Side-chain changes in a minibinder for a bacterial FMN reductase-like protein

The target is a bacterial NADPH-dependent FMN reductase-like domain-containing protein.

Target sequence: MKVLAIFGSPRREGNTAQMMESALSAFPKEAEIHELYLGELTFSGCGPCRECKVVGNCVIDDDMQQVYKEMIWADIILFGTPAQFSDVSADIKKLMERTWWMKGALINKIGGYVISGRRYMESAQNTLHAFMLRHRMILGGSGALGFTFTEMGTLENDPLALRDAYYTGVRLVEMYELIYGGQ

Starting minibinder: GIVDFDWDLIRREGEEWLKDMTVEQLEKELKAMEGMIGELREEADTELELDYLEKYEFEYRVVKRMYEEKKAQ

The predicted pose of the binder on its target:
Amino acid sequence: MKVLAIFGSPRREGNTAQMMESALSAFPKEAEIHELYLGELTFSGCGPCRECKVVGNCVIDDDMQQVYKEMIWADIILFGTPAQFSDVSADIKKLMERTWWMKGALINKIGGYVISGRRYMESAQNTLHAFMLRHRMILGGSGALGFTFTEMGTLENDPLALRDAYYTGVRLVEMYELIYGGQ
Amino acid sequence: GIVDFDWDLIRREGEEWLKDMTVEQLEKELKAMEGMIGELREEADTELELDYLEKYEFEYRVVKRMYEEKKAQ
């Protein structure tokens, strides 16, 4: 079981990271878990140069090249993002733009997510759903939403956020077993 | 609403999450949930937020039942 956790949060220890840690704790100890913190990577959005139509890969030589290898490696891709301006983080959106060339590379990979924010998380949830559907990924459940109710709040005001995140992880493991368990 | 919750699944997962909590831990959960439900009742204005209010009110009843059962032992 190969799991890629993509952290769209600017902070390693914030609310999104806590939800991601809870979700990852549901995975069996033999699972291979790779973590990517997008805030620690240097990469641009799509230009668009359209060279990928000819080459079959993105030609931009930045840290997204590492991200592509990890996404192809994974069986399960778990996204964690704060709600920023009611949508996914800028780094998550840049990542999504840069995957344009990956025709069919993500088919049948299991996708999941956690989102934390004050309120208004519907657009972020829909953006992640559209991304997964565009790549013909398998949505591994409804994800988890963590409500902070203040701009500077913590998840202590939403006692179910870490629980919902954990069961997002449980659901991803169950989906993996359903799809790949007979192999 | 825009979310179609599986209430039986939510109940079962809630019971499993809470099963080993002490009376004191369950009381802490109830107090935090009361605060969050109160804020949602006052501020929720999207279909998603209203759906989550219904979810949290349901989950509150699950926690409350388990608290009362464990307190009575």

Every structure described here, and every gain, loss or tie, is computed rather than measured.

The first candidate carries E49N, Y52R and K55L, all in binder helix 3. Originally, Glu49 forms a salt bridge with target Arg119 and a hydrogen bond to the backbone of target Tyr120, Tyr52 rests on target Leu145 and Phe147, and Lys55 pairs with target Asp164. The candidate ranks worse than the start and is dropped. It has no reliable predicted pose, but removing charge pairs while placing a charge on a hydrophobic patch is a plausible cause.

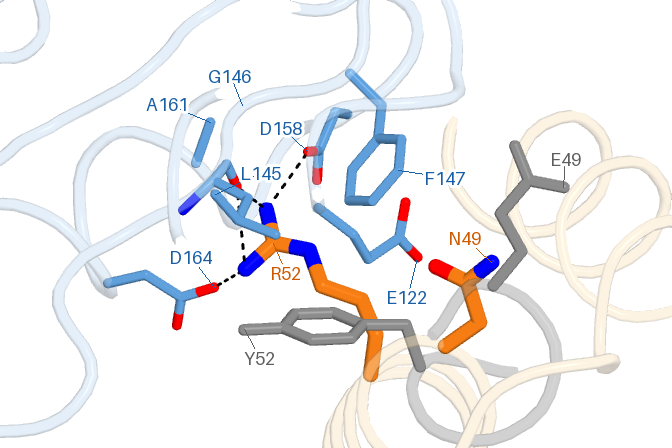
Y52R and E49N near target Glu122, Leu145 and Phe147, with old side chains in gray, new ones in orange and target residues in blue. Throughout, dashed lines are the polar contacts of just the one model drawn; the discussion ignores those that don't recur across predictions.

The next candidate combines L9Q in helix 1, E29F in helix 2 and A44Q in the loop after it. The original residues only graze target Arg171, Pro159 and Arg119, respectively. It underperforms in silico, and its placement is uncertain. Such marginal contacts do not explain the loss.

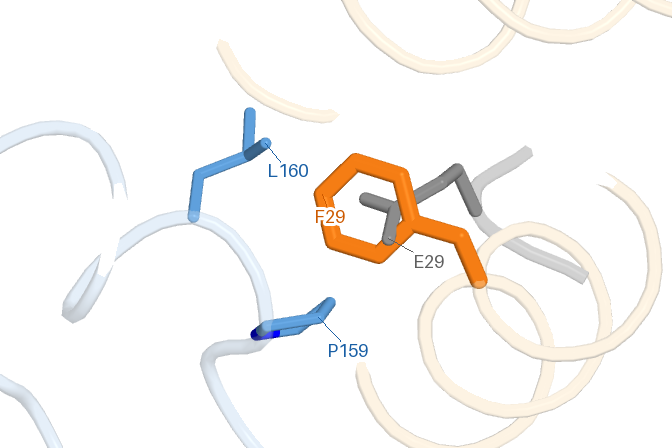
E29F beside target Pro159 and Leu160.

L9Q is then joined by E13K and L48H. Leu9 lies at the fringe of target Arg171, while Glu13, also in helix 1, pairs with that arginine and meets target Tyr167 through packing and a backbone hydrogen bond. Leu48 in helix 3 touches target Glu122 and Leu145. By the model, this candidate is less likely to bind. Its contacts are unresolved; a lysine facing the target's arginine could be repulsive, but the other mutations may share the blame.

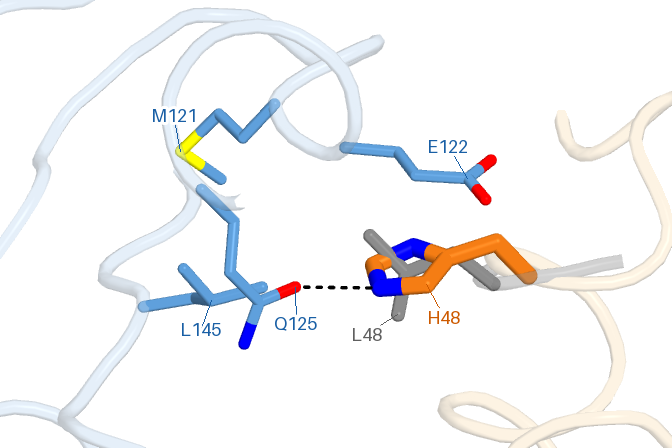
L48H among target Met121, Glu122, Gln125 and Leu145.

Y52I alone replaces the helix 3 ring that lies against target Leu145 and Phe147. The ranking is about the same, so the start remains the best design so far. No dependable pose emerges, which leaves only a tentative inference that an aliphatic side chain can stand in for the ring.

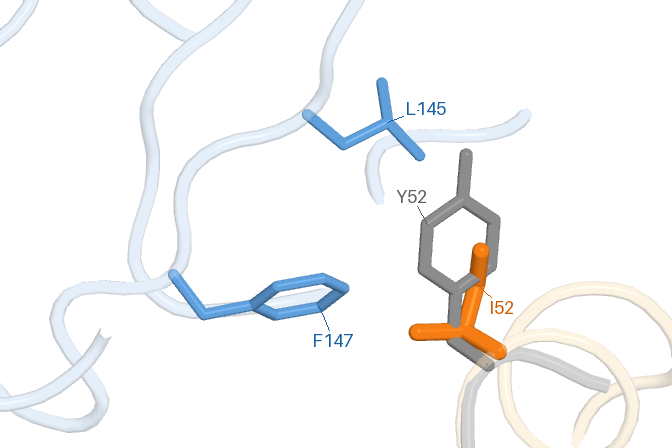
Y52I next to target Leu145 and Phe147.

W17F, E43F and E59D alter helices 1, 2 and 3, respectively. Trp17 nestles against target Leu162, Arg163, Tyr166 and Tyr167. Glu43 forms salt bridges with target Arg118 and Arg119, plus a backbone hydrogen bond to the latter. Glu59 touches target Leu160 and pairs with Arg163, but sits near the target's similarly charged Asp164. The candidate ranks level with the start and is not kept.

Phe17 retains the tryptophan's partners except Leu162, Phe43 keeps only the backbone bond, and Asp59 holds its contacts while clearing Asp164. Binder Asp45 also loses a hydrogen bond to target Tyr120. The effects may each be small, or they may cancel.

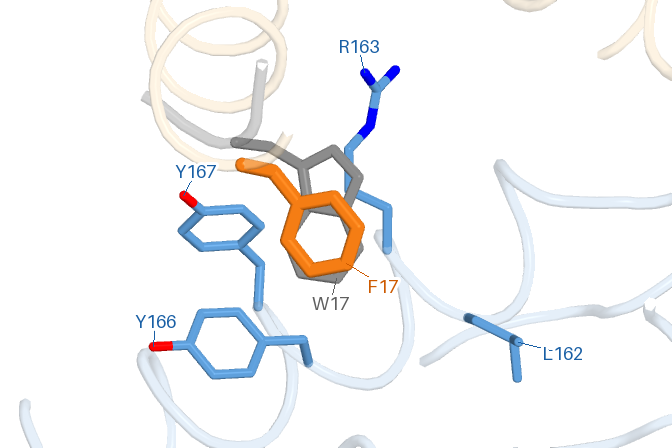
W17F with target Leu162, Arg163, Tyr166 and Tyr167.

A32M lengthens a helix 2 side chain that touches target Pro159. The modelled interface holds steady, and the mutation is set aside. Met32 meets the same proline and gains no other partner, which may be why its extra length adds nothing.

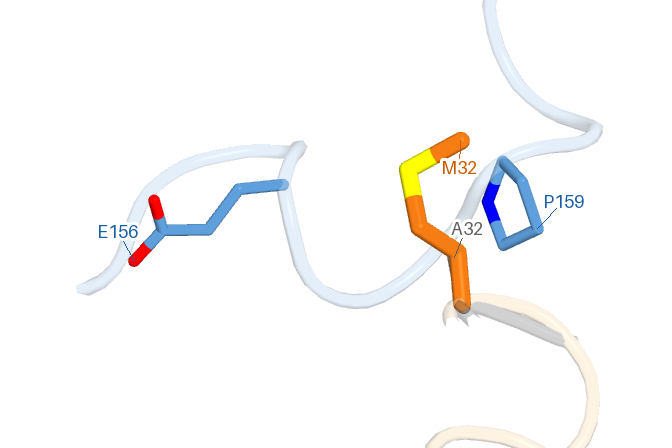
A32M near target Glu156 and Pro159.

Another candidate brings together W17Y, E29F and A32W. Trp17 occupies the target surface from Leu162 to Tyr167, while Ala32 contacts target Pro159 and Glu29 only skims it. This combination ranks worse. It cannot be placed with confidence, so the cause is open: two large rings might crowd the proline, or the new hydroxyl at position 17 might fit poorly.

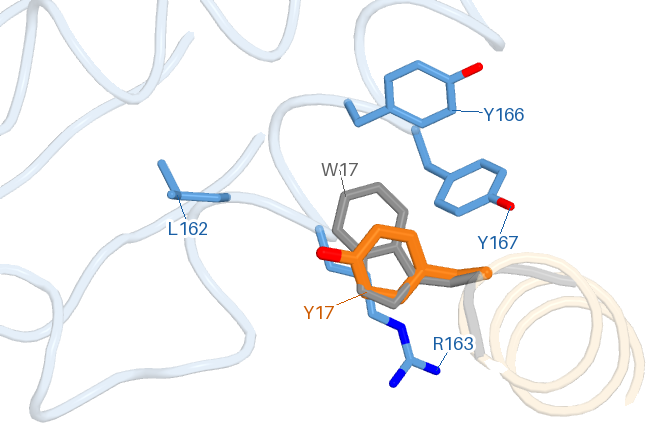
W17Y, laid onto the earlier design's pose, with target Leu162, Arg163, Tyr166 and Tyr167.

Y56F removes the hydroxyl from a helix 3 tyrosine that lies on target Phe147 and Leu160 and hydrogen-bonds to target Asp158. The result is roughly a tie in silico, and Tyr56 stays. Phe56 preserves the packing without the hydrogen bond, suggesting that this bond contributes little.

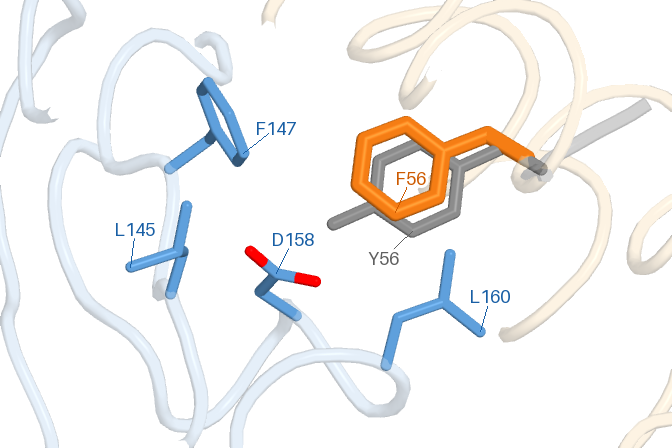
Y56F among target Leu145, Phe147, Asp158 and Leu160.

W17E, made on its own, puts an acid in place of the helix 1 ring covering target Leu162, Arg163, Tyr166 and Tyr167. The modelled interface deteriorates, and no trustworthy pose remains. Although glutamate could in principle pair with the arginine, this patch probably needs a broad nonpolar face, consistent with the earlier tolerance of phenylalanine.

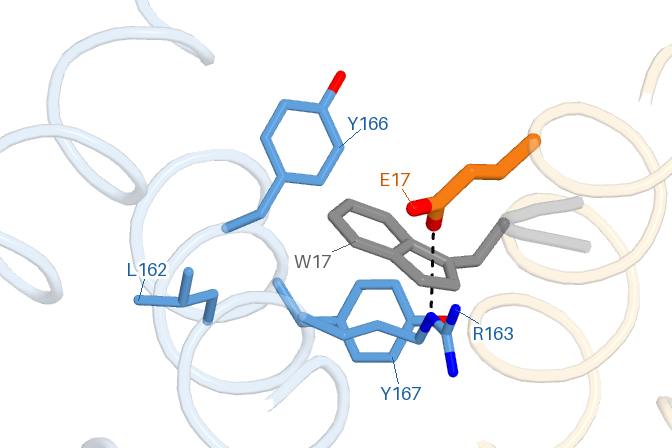
W17E facing target Leu162, Arg163, Tyr166 and Tyr167.

L9W, E43W and E49Y each introduce an aromatic ring. Leu9 hardly reaches target Arg171, whereas Glu43 and Glu49 make salt bridges and hydrogen bonds with the target loop from Arg118 to Tyr120. The candidate underperforms the start in silico, with no settled binding geometry. Since Glu43 has already been replaced without a net penalty, losing Glu49 as well is a reasonable suspect, though added bulk could also matter.

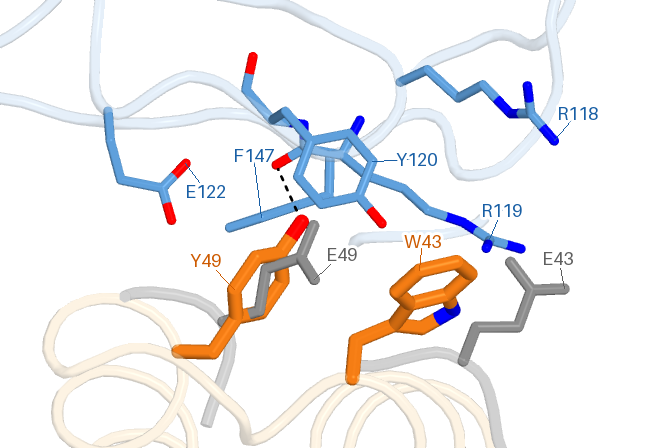
E49Y and E43W by target Arg118, Arg119 and Tyr120.

A44R places a positive charge in the binder loop, where alanine brushes target Arg119. The ranking is essentially unchanged, and alanine is retained. Arg44 makes equally faint contact, and binder Met36 picks up target Pro159. The new side chain may simply avoid the like charge by extending into solvent.

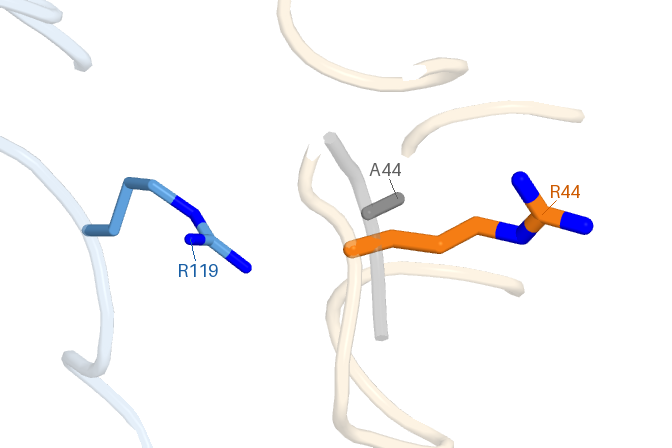
A44R beside target Arg119.

M36S shortens a helix 2 residue lying against target Phe149, Asn157 and Asp158. By the model, binding is about as likely as before, so the start is kept. Ser36 still touches Phe149 and hydrogen-bonds to the Asn157 backbone, while binder Glu43 loses its salt bridge to target Arg119. The new bond may offset what is lost.

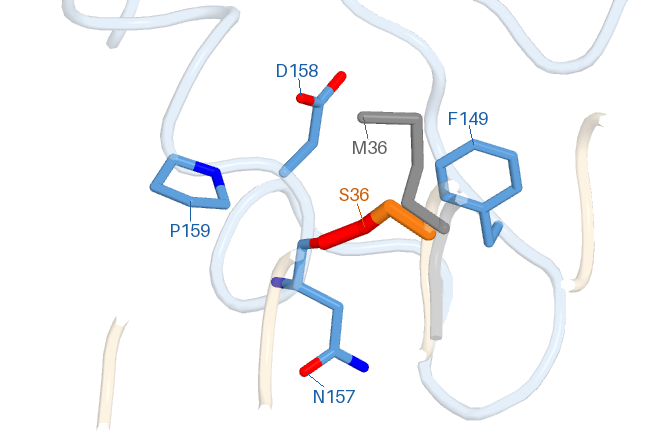
M36S with target Phe149, Asn157, Asp158 and Pro159.

E49D, K55Y and V63R all fall in helix 3. Glu49 engages target Arg119 and Tyr120, Lys55 pairs with target Asp164, and Val63 is just within reach of target Arg163. The candidate ranks worse, and its contacts cannot be assigned. Aspartate may be too short for the target loop, but the lost lysine or the meeting of two arginines could equally be responsible.

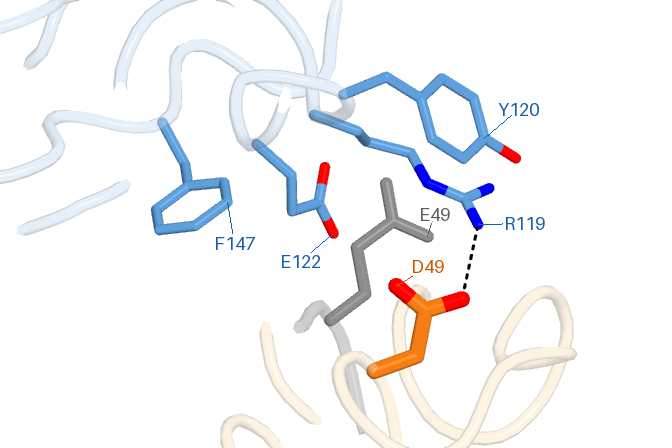
E49D near target Arg119, Tyr120, Glu122 and Phe147.

I10V trims a helix 1 residue in glancing contact with target Arg163. It performs much like the start in silico and is not adopted. Val10 has no persistent target contact, so the position appears peripheral.

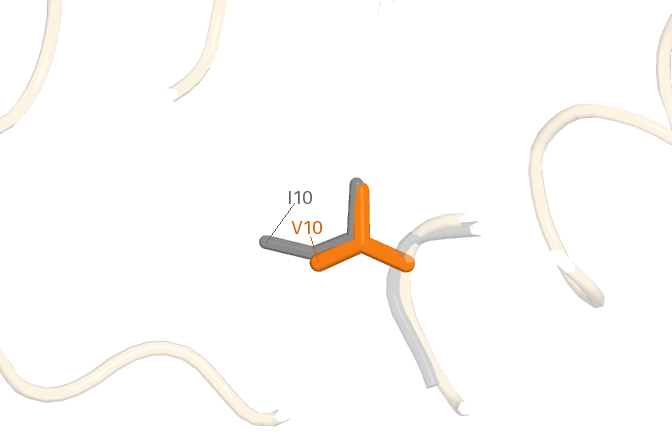
I10V, with no target residue near enough to be drawn.

E59S removes the helix 3 acid that touches target Leu160, pairs with target Arg163 and lies close to target Asp164. The modelled interface improves, making this the best design so far. Ser59 keeps the leucine contact and hydrogen-bonds to the arginine. Elsewhere, binder Asp45 loses its bond to target Tyr120, and binder Tyr56 leaves target Phe147.

Relief of charge repulsion is a possible reason. Aspartate at this position also cleared Asp164 without a gain, but it kept the negative charge and came with other mutations.

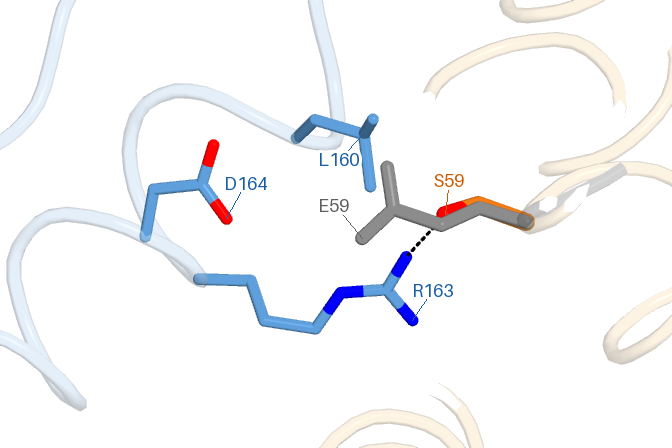
E59S with target Leu160, Arg163 and Asp164.

G14E, W17E and Y52W are made on the Ser59 design. In helix 1, Gly14 scarcely meets target Arg163, and Trp17 covers that residue and its neighbors. Tyr52 now touches target Phe147 and hydrogen-bonds to the backbone of target Leu145. The candidate ranks far worse and is discarded. No credible pose is found. W17E is already unfavorable alone, and a second nearby acid or a larger ring at position 52 may compound it.

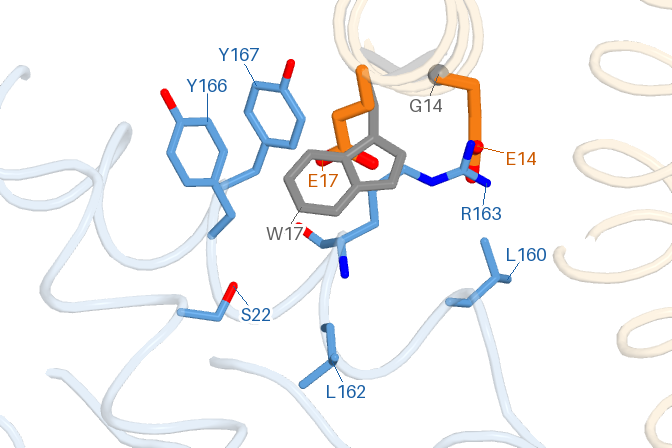
W17E and G14E, laid onto the earlier design's pose, near target Leu162, Arg163, Tyr166 and Tyr167.

M33F, also made on the Ser59 design, changes a helix 2 residue resting on target Pro159 and Leu160. The model rates this candidate more likely to bind, and it becomes the best design so far. Phe33 has the same partners. Binder Tyr56 regains target Phe147, while binder Glu29 and Leu48 lose touch with target Pro159 and Leu145, respectively. A rigid ring may fill this hydrophobic site better than flexible methionine, though the contacts alone do not show it.

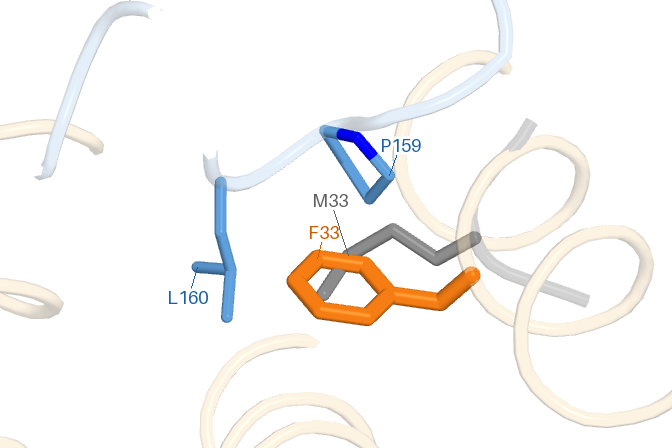
M33F against target Pro159 and Leu160.

E39R, L40F and Y52M are added to the design carrying Phe33 and Ser59. Glu39 and Leu40 in helix 2 both contact target Phe149, and Tyr52 lies on target Leu145 and Phe147. The candidate outperforms the best design so far in silico and replaces it. Arg39 and Met52 keep their predecessors' partners, while Phe40 reaches Phe147 as well as Phe149.

Binder Met36 and Leu48 gain packing against target Asn157 and Leu145, respectively. Target Glu122 loses its contacts with binder Thr46, but also its proximity to the like charge of binder Glu49. Closer packing around the target's phenylalanines may explain the gain, although no single mutation can be credited.

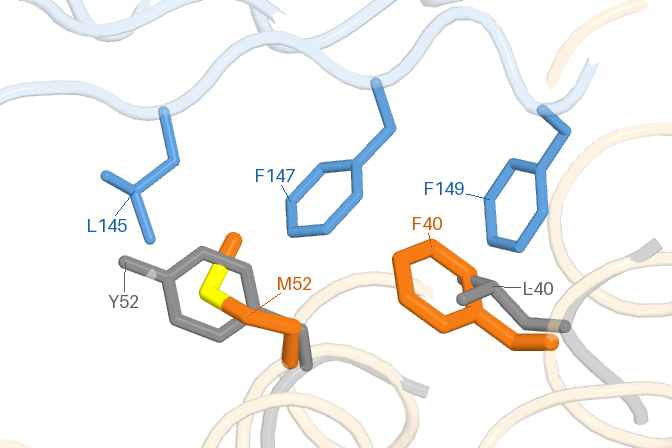
Y52M and L40F with target Leu145, Phe147 and Phe149.

The best design overall carries M33F, E39R, L40F, Y52M and E59S. It ranks far better than the start, and its interface is predicted with confidence.

Final sequence: GIVDFDWDLIRREGEEWLKDMTVEQLEKELKAFEGMIGRFREEADTELELDMLEKYEFSYRVVKRMYEEKKAQ

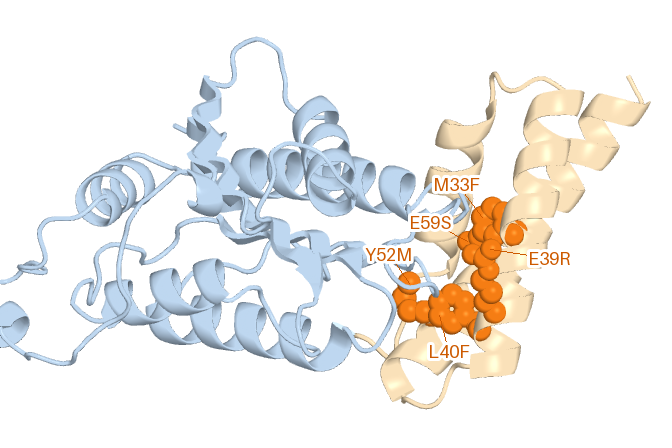
The whole final complex, with the target in pale blue, the binder in pale orange and side chains that differ from the start as orange spheres.

Against this target, the predictions favor a hydrophobic center: binder Phe33 on target Pro159 and Leu160, Phe40 on target Phe147 and Phe149, and Met52 on target Leu145 and Phe147. Of these, only Phe33 is supported by a single mutation. Binder position 17 suits tryptophan, or perhaps phenylalanine, against target Arg163, Tyr166 and Tyr167, and position 56 accepts a ring with or without its hydroxyl.

Around that center, the favored designs keep binder Glu49 at target Arg119, Glu13 at target Arg171 and Lys55 at target Asp164, although these were only changed alongside other residues. At binder position 59, a small neutral serine is preferred to glutamate. The predictions argue against an acid at position 17 and, less directly, against stripping those charge pairs or putting large rings at both 29 and 32. The substitutions tried singly at binder positions 10, 32, 36 and 44 make little predicted difference.